# A minibinder against 4-oxalocrotonate tautomerase, side chain by side chain

The starting design is a 93-residue minibinder that lays its third and fourth helices against a mostly helical patch of 4-oxalocrotonate tautomerase. All structures and binding effects here are computed, not measured, and may be mistaken.

Target sequence: MPYLQFDTDFEILDAAAAGFERAVAELYAEQMDADTSYTAVAIRDDLSIHLGRAEDERTVVLKADIRRGRTDERKRNLALAIMDLVAASFNVPAENQKVVFTEHDGNQMMGSDRVGEDWSETE

Starting design: SSMEEKLEFFEEAYELAMERADEDLKEVVEEYIEEMRELIEENPDLEMADVFFKFARILLEKRKRLEDEDEKDKIDRFMKLLNEAYQEALRAQ

Predicted complex (target, then binder):
Amino acid sequence: MPYLQFDTDFEILDAAAAGFERAVAELYAEQMDADTSYTAVAIRDDLSIHLGRAEDERTVVLKADIRRGRTDERKRNLALAIMDLVAASFNVPAENQKVVFTEHDGNQMMGSDRVGEDWSETE
Amino acid sequence: SSMEEKLEFFEEAYELAMERADEDLKEVVEEYIEEMRELIEENPDLEMADVFFKFARILLEKRKRLEDEDEKDKIDRFMKLLNEAYQEALRAQ
């Protein structure tokens, strides 16, 4: 039941945003062993963002709210895969990107049809 | 959008990419463009945006399996050209 929020300092056209959101949801499902139907992806574009190493180049920050239980390795692999997709999709070098994970107890993340649980390999 | 509309849009993006490609990149552009055309034909119900991002993921997987840095660089340069052409074509709609 993740919530993946992308903040960008450049415009992303609506059609490209929709496609990117679906592609991210699929990538998350593959890397994190999850169901795409419970993955939320949002884009906030044209923001004012400062990342010192990016200077005046494009910047993307991903804020990833996920259930507790995945390993640091899975989280690192996901972050790298998403940064590669962002680079390929919007010409933003990985060094101009940042990923921040916030883990929640699983029961703090819910939809209308279920309350989450901490994630486990047997899920 | 119909398969014909997607192929027409794709051809426009391809022509822009070929116009901008350096000579050493043109063979790479031709090879991957045929692969993308096949992807459009295999996925008639996908929107063009889904096809482009699906293709980007395919190219990233190919890049991951390469050992030669020059070949990885060619994929990176191709993806940059394709993305720029695609975004430009979207703005023209």
């Amino acid at each position: 039941m993740p919530y993946l929020q992308f903040d960008t300092d450049f415009e992303i056209l609506d059609a490209a945003a929709a496609g990117f959101e679906r592609a991210v949801a699929e990538l998350y499902a593959e890397q994190m062993d999850a169901d795409t139907s419970y993955t939320a992806v949002a884009i906030r574009d044209d923001l004012s963002i400062h990342l010192g190493r990016a200077e005046d180049e494009r910047t993307v920050v991903l804020k990833a709210d996920i259930r507790r239980g995945r390993t640091d390795e899975r989280k690192r692999n996901l972050a790298l895969a998403i940064m590669d997709l962002v680079a390929a999709s919007f010409n933003v070098p990985a060094e101009n990107q940042k990923v921040v994970f916030t883990e929640h107890d699983g029961n703090q993340m819910m939809g209308s049809d279920r309350v989450g649980e901490d994630w486990s390999e047997t899920e | 959008s119909s398969m014909e509309e997607k192929l027409e849009f794709f051809e426009e993006a391809y022509e822009l990419a070929m116009e901008r490609a350096d000579e050493d990149l043109k063979e790479v552009v031709e090879e991957y463009i045929e692969e993308m055309r096949e992807l459009i034909e295999e996925n008639p119900d996908l929107e063009m945006a889904d096809v482009f991002f699906k293709f980007a993921r395919i190219l990233l997987e190919k890049r991951k399996r390469l050992e030669d840095e020059d070949e990885k660089d060619k994929i990176d340069r191709f993806m940059k050209l394709l993305n720029e052409a695609y975004q430009e074509a979207l703005r023209a709609q």

On binder helix 3, Phe53 rests against the target's Ala16, Gly19, Phe20, Ala23, Ser89 and Phe90, while Leu60 meets target Asp84, Leu85 and Ala88. Binder Asp50 forms a salt bridge with target Arg22, and binder Arg57 pairs with target Glu26 and Glu30. From binder helix 4, Met79, Lys80 and Asn83 reach the target stretch from Ala88 to Asn91, and Arg91 extends to target Glu11 and Leu13.

Each candidate makes one replacement in the working design, the best so far, and is compared with it.

## Helix 3 against the target's helices

The first candidate puts asparagine in place of binder Leu60, and predicted binding is weaker. Leucine packs against target Asp84, Leu85 and Ala88, and a polar amide probably suits this largely nonpolar contact less well. The candidate has no reliable pose in which to check that idea. Leucine stays.

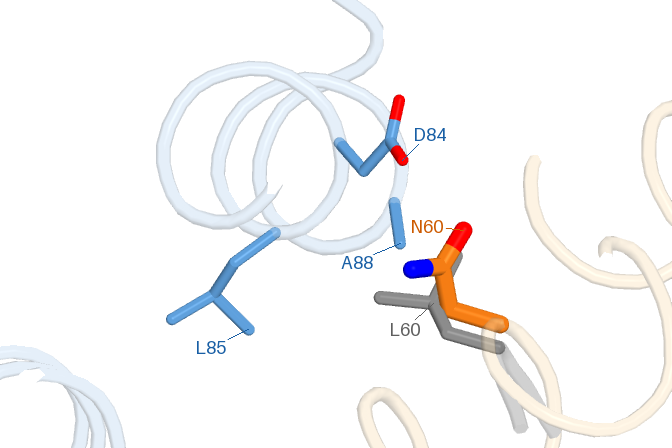
Asparagine in place of binder Leu60 beside target Asp84, Leu85 and Ala88, with the old side chain gray, the new one orange and target residues blue. In every panel, a dashed line is a polar contact in that particular model; the text follows the consensus of the predictions, so the two can differ.

With phenylalanine in place of binder Leu60, predicted binding is much weaker. Again the binder cannot be placed with confidence. Since phenylalanine is also hydrophobic, the two results together suggest that the site needs leucine's size and shape as well as its nonpolar character.

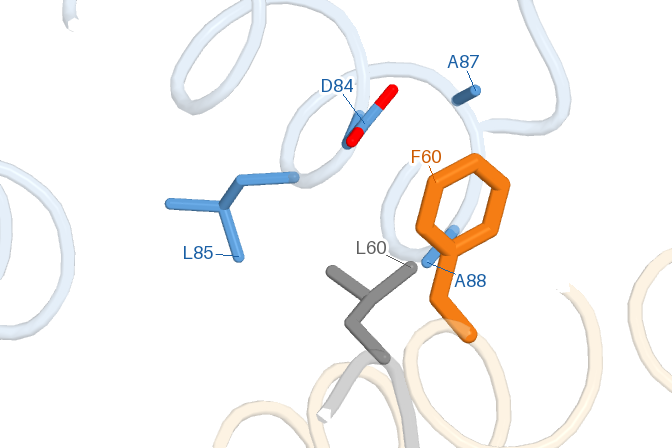
Phenylalanine in place of binder Leu60, near target Asp84, Leu85, Ala87 and Ala88.

Serine in place of binder Arg57 greatly impairs predicted binding. Arginine does two jobs, pairing its charge with target Glu26 and Glu30 and lying against target Leu27. Short, neutral serine presumably does neither, though its pose is uncertain. Arginine is retained.

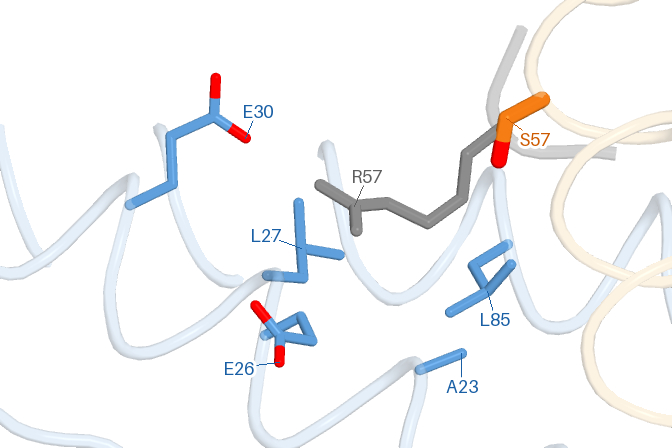
Serine in place of binder Arg57, with target Ala23, Glu26, Leu27, Glu30 and Leu85.

## Across the face of helices 3 and 4

Alanine in place of binder Arg91 leaves predicted binding about the same. This helix 4 position loses its salt bridge to target Glu11 and now only grazes target Leu13, while binder Leu90 gains contact with target Ala15. The bridge may be worth little, or the new contact may offset its loss. The replacement is not kept.

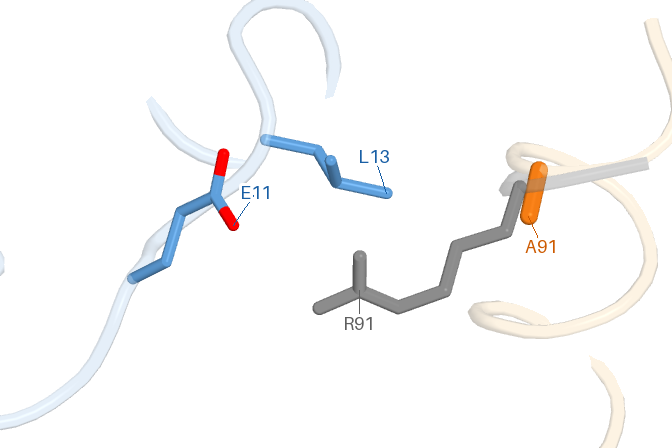
Alanine in place of binder Arg91, beside target Glu11 and Leu13.

When tyrosine stands in place of binder Met79, the modelled interface deteriorates sharply. Methionine reaches from helix 4 to target Ala88, and a rigid ring may not fit where that flexible chain does. No dependable pose is available to confirm this, and methionine stays.

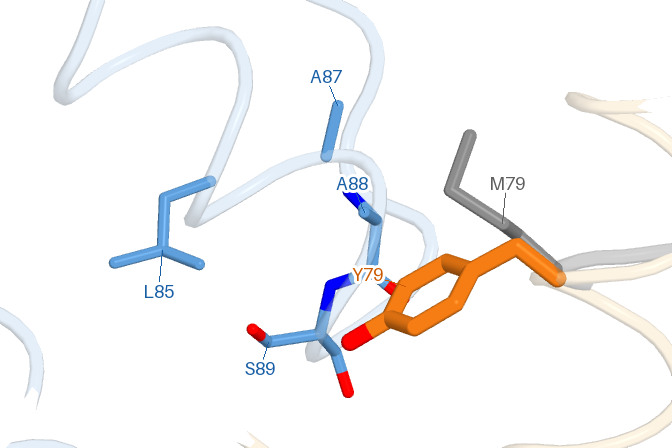
Tyrosine in place of binder Met79, laid onto the working design's pose near target Leu85, Ala87, Ala88 and Ser89.

Valine in place of binder Asp50 makes predicted binding much weaker. Aspartate both touches target Arg22 and complements its charge. Valine cannot form that salt bridge, and its branching near the backbone is generally unfavorable in helices. Either could matter, as the new pose is unresolved. The starting design remains the working design.

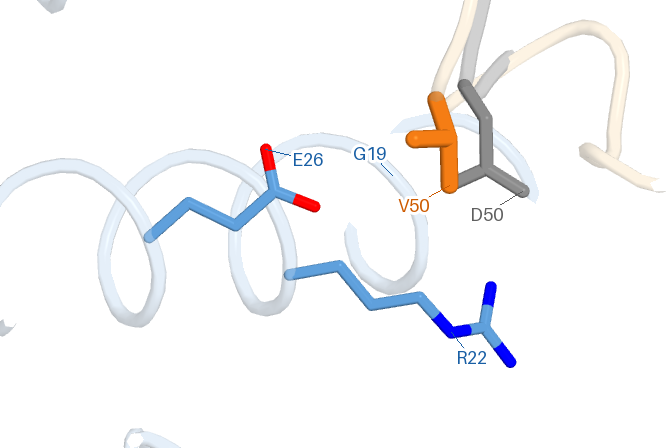
Valine in place of binder Asp50, near target Gly19, Arg22 and Glu26.

With phenylalanine in place of binder Gln87, predicted binding is much stronger. Glutamine, on helix 4, only brushes target Leu13 and Ala16, whereas the ring settles against target Ala16 and Phe90. Covering these nonpolar residues is the likely benefit. Elsewhere, binder Phe52 gains packing with target Ser89 and binder Asn83 with target Phe90 and Asn91, while binder Lys80 loosens its contact with Asn91. This candidate becomes the working design.

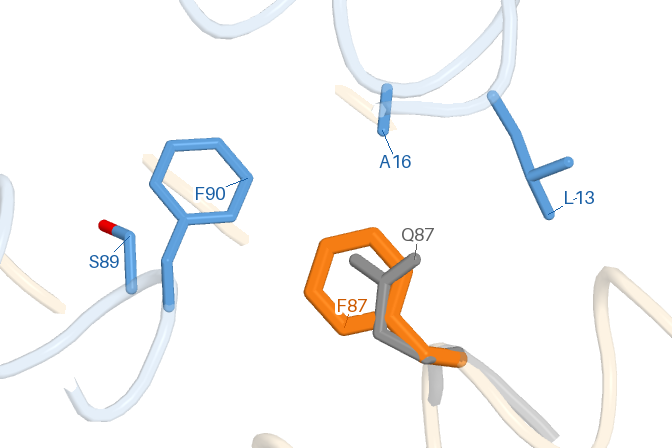
Phenylalanine in place of binder Gln87, among target Leu13, Ala16, Ser89 and Phe90.

Methionine in place of binder Lys80 makes no appreciable difference to predicted binding. Both side chains merely skim target Asn91, which suggests that this helix 4 position now contributes little. Binder Asn83 gains a hydrogen bond to the backbone of target Ala88, without evident benefit. Lysine stays.

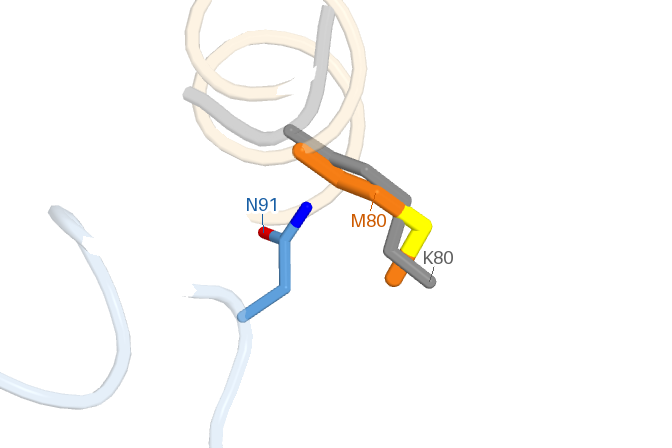
Methionine in place of binder Lys80, beside target Asn91.

Histidine in place of binder Phe53 is predicted to impair binding severely. Phenylalanine spans both target helices, covering small residues such as Gly19 and Ala23 and meeting the rings of Phe20 and Phe90. Histidine yields no trustworthy pose, but its smaller, more polar ring is probably a poor match for this hydrophobic surface. It is not adopted.

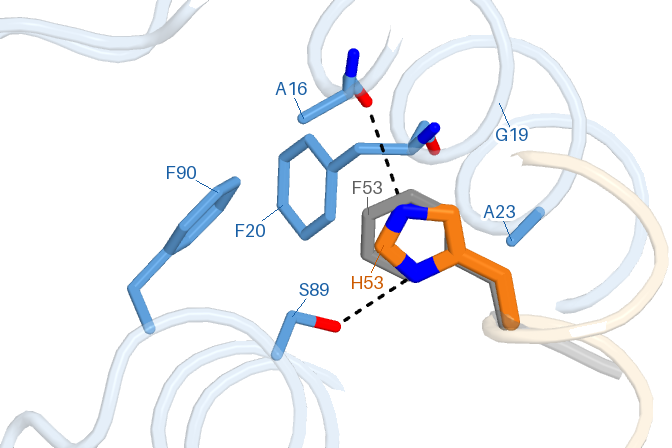
Histidine in place of binder Phe53, among target Ala16, Gly19, Phe20, Ala23, Ser89 and Phe90.

## Behind the interface and beside target Ser89

With leucine in place of binder Phe10, the modelled interface improves. Neither residue, on helix 1, makes a lasting contact with the target, and binder Asn83 actually loses its contacts with target Phe90 and Asn91. The contacts do not explain the gain; a change in the binder's internal packing is one possibility. Leu10 is carried forward with Phe87.

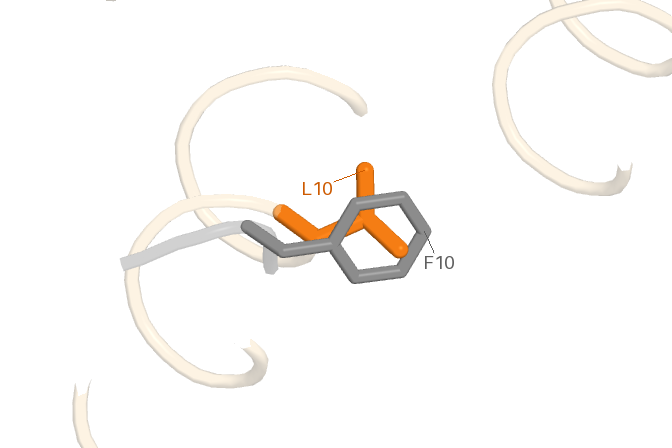
Leucine in place of binder Phe10, with no target residue near enough to be drawn.

Predicted binding is much weaker with glutamate in place of binder Phe52. The ring on helix 3 leans on target Ser89, while glutamate finds no consistent partner on the target. Binder Asn83 regains its hydrogen bond to target Asn91, but lost packing, and perhaps a charge in a sheltered spot, seem to outweigh it. Phenylalanine remains.

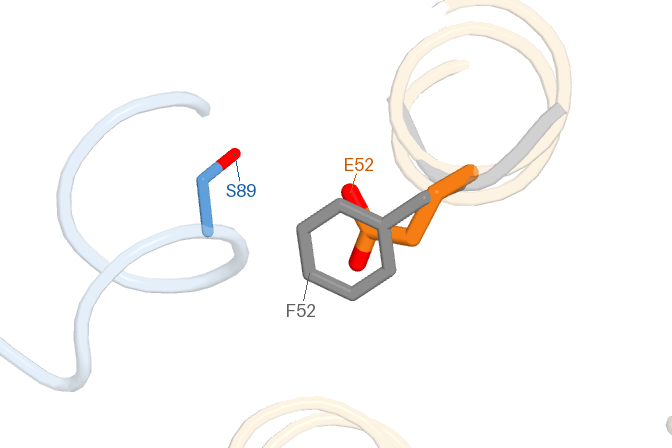
Glutamate in place of binder Phe52, beside target Ser89.

## Around target Arg22

Arginine in place of binder Glu47 weakens predicted binding. The glutamate sits in a loop and has only marginal contact with target Arg22. The new arginine presses against that residue, bringing two positive charges together, and repulsion probably costs more than the added contact returns. The candidate is set aside.

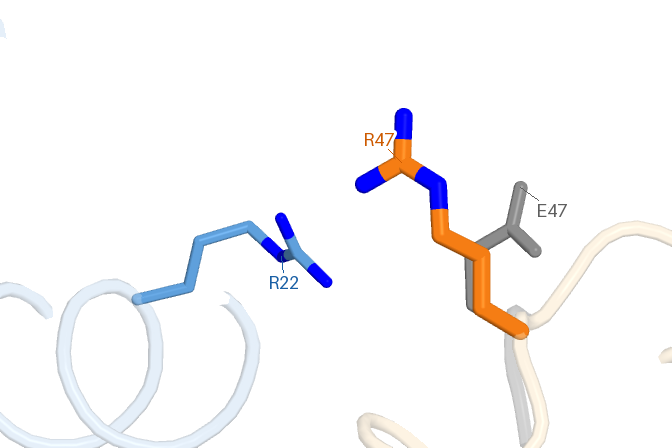
Arginine in place of binder Glu47, beside target Arg22.

With glutamine in place of binder Glu47, predicted binding is essentially unchanged. Glutamine also just grazes target Arg22, and a salt bridge appears between binder Lys54 and target Glu26. Position 47 thus seems to tolerate losing its negative charge more readily than gaining a positive one. The working design keeps glutamate.

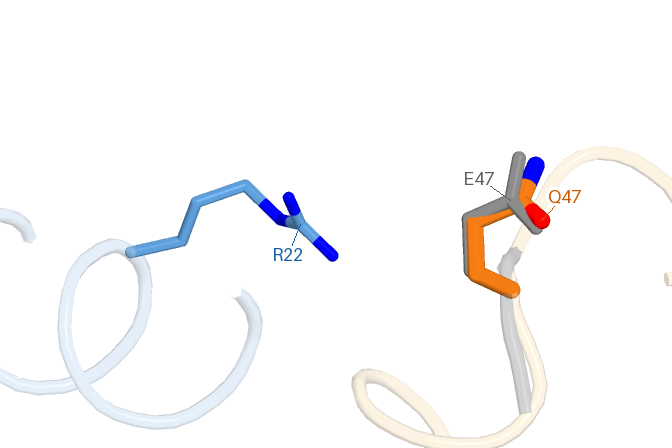
Glutamine in place of binder Glu47, beside target Arg22.

The modelled interface deteriorates greatly with tyrosine in place of binder Asp50. Tyrosine lies against target Gly19, Arg22, Ala23 and Glu26 and hydrogen-bonds to Glu26, while binder Arg57 adds contact with target Leu85. Yet the salt bridge to Arg22 is gone. Both valine and tyrosine remove the negative charge here, which points to the charge pair as something extra contact cannot easily replace. Aspartate stays.

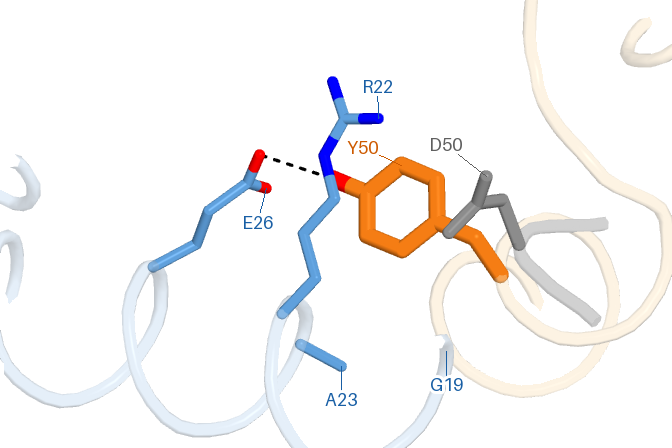
Tyrosine in place of binder Asp50, with target Gly19, Arg22, Ala23 and Glu26.

## The target surface from Ala88 across to Leu13

Methionine in place of binder Ala56 is predicted to improve binding. Alanine, on helix 3, scarcely reaches target Leu85 and Ser89, whereas methionine packs against target Ala88. Its long, flexible chain plausibly fills space that alanine leaves open. Binder Asn83 also recovers its hydrogen bond to target Asn91. Met56 joins the working design.

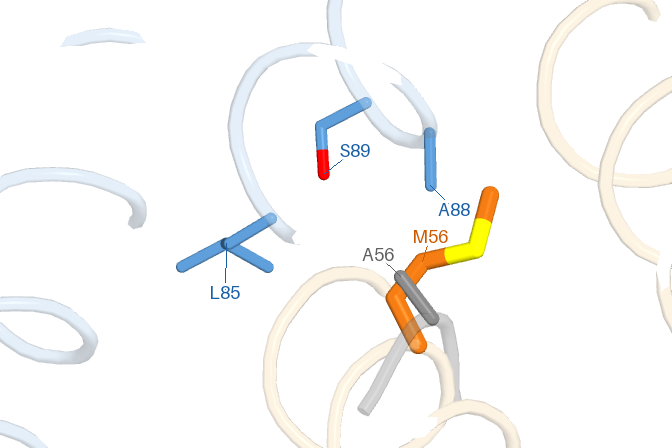
Methionine in place of binder Ala56, near target Leu85, Ala88 and Ser89.

With tyrosine in place of binder Leu90, predicted binding is weaker. Leucine on helix 4 rests against target Leu13; tyrosine keeps that contact and adds target Ala15. The contacts alone do not account for the decline, though the bulkier ring may sit less comfortably. Leucine is retained.

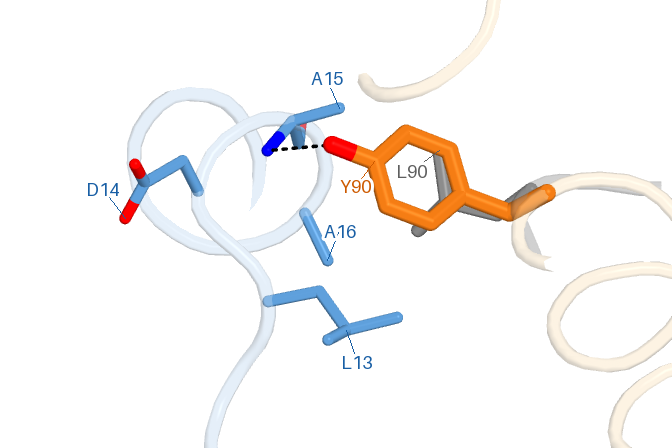
Tyrosine in place of binder Leu90, along target Leu13, Asp14, Ala15 and Ala16.

Predicted binding holds about level with leucine in place of binder Arg91. In the current working design, arginine touches target Leu13 and lies near the like charge of target Arg58. Leucine preserves the contact and removes the charge, to no clear advantage. As with alanine, the position appears tolerant, and arginine stays.

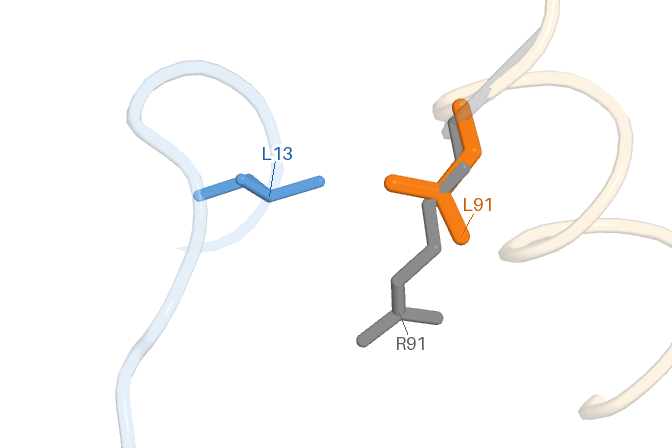
Leucine in place of binder Arg91, beside target Leu13.

Serine in place of binder Asn83 makes predicted binding stronger. Asparagine, on helix 4, hydrogen-bonds to target Asn91 and to the backbone of target Ala88 and Ser89. Serine keeps only the bond to the Ser89 backbone, so the contacts offer no direct explanation. Perhaps the smaller residue makes that bond with less crowding, or with less polar surface to strip of water. Ser83 is carried forward.

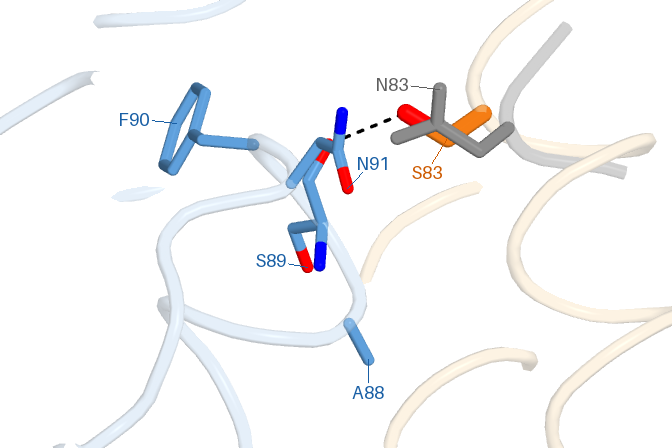
Serine in place of binder Asn83, with target Ala88, Ser89, Phe90 and Asn91.

When valine stands in place of binder Phe53, the modelled interface deteriorates severely. Valine touches target Ala23 and Leu85 but gives up the ring's contacts with target Ala16, Gly19, Phe20, Ser89 and Phe90. The salt bridge from binder Lys54 to target Glu26 also disappears. Taken with histidine, this suggests that the site needs a side chain both broad and nonpolar. Phenylalanine stays.

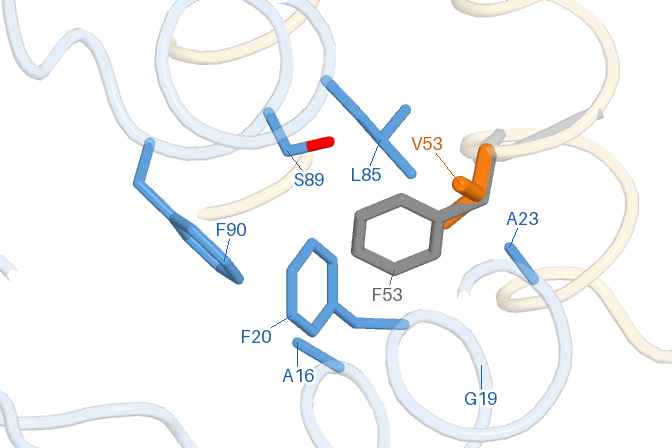
Valine in place of binder Phe53, among target Ala16, Gly19, Phe20, Ala23, Leu85, Ser89 and Phe90.

## The whole interface

The best design overall carries phenylalanine in place of Gln87, leucine in place of Phe10, methionine in place of Ala56 and serine in place of Asn83. Its predicted binding is much stronger than the starting design's, and its interface is modelled with confidence.

Final design: SSMEEKLEFLEEAYELAMERADEDLKEVVEEYIEEMRELIEENPDLEMADVFFKFMRILLEKRKRLEDEDEKDKIDRFMKLLSEAYFEALRAQ

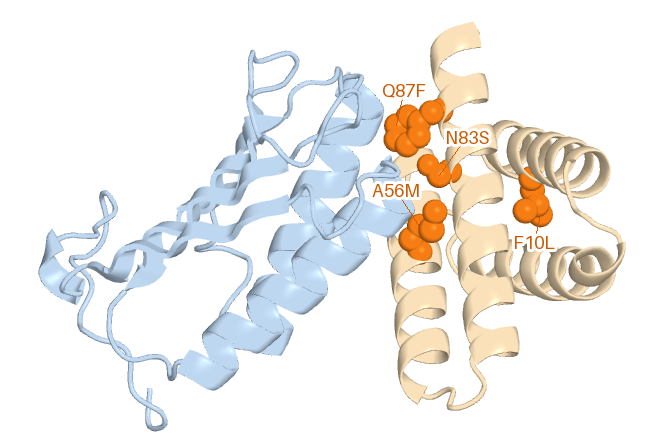
The whole final complex, with the target pale blue, the binder pale orange and the side chains that differ from the start as orange spheres.

The predictions favor a hydrophobic center built on binder Phe53 and Phe87, which share target Ala16 and Phe90, with binder Phe52 alongside on target Ser89. Around target Ala88, they favor nonpolar chains without rings: the binder's Met56, Leu60 and Met79. A small hydrogen-bonding serine suits binder position 83, and leucine is preferred to phenylalanine at position 10, away from the target.

Beside that center, they favor complementary charges, with binder Asp50 facing target Arg22 and binder Arg57 facing target Glu26 and Glu30. Binder positions 80 and 91 look more forgiving.

On the binder, the predictions argue against a smaller or more polar residue at 53, a negative charge at 52, a positive charge at 47 and loss of the charge at 50 or 57. They also disfavor asparagine or phenylalanine at 60 and tyrosine at 79 or 90. Added contact appears to help this interface where the side chain fits a nonpolar patch and leaves the main charge pairs intact.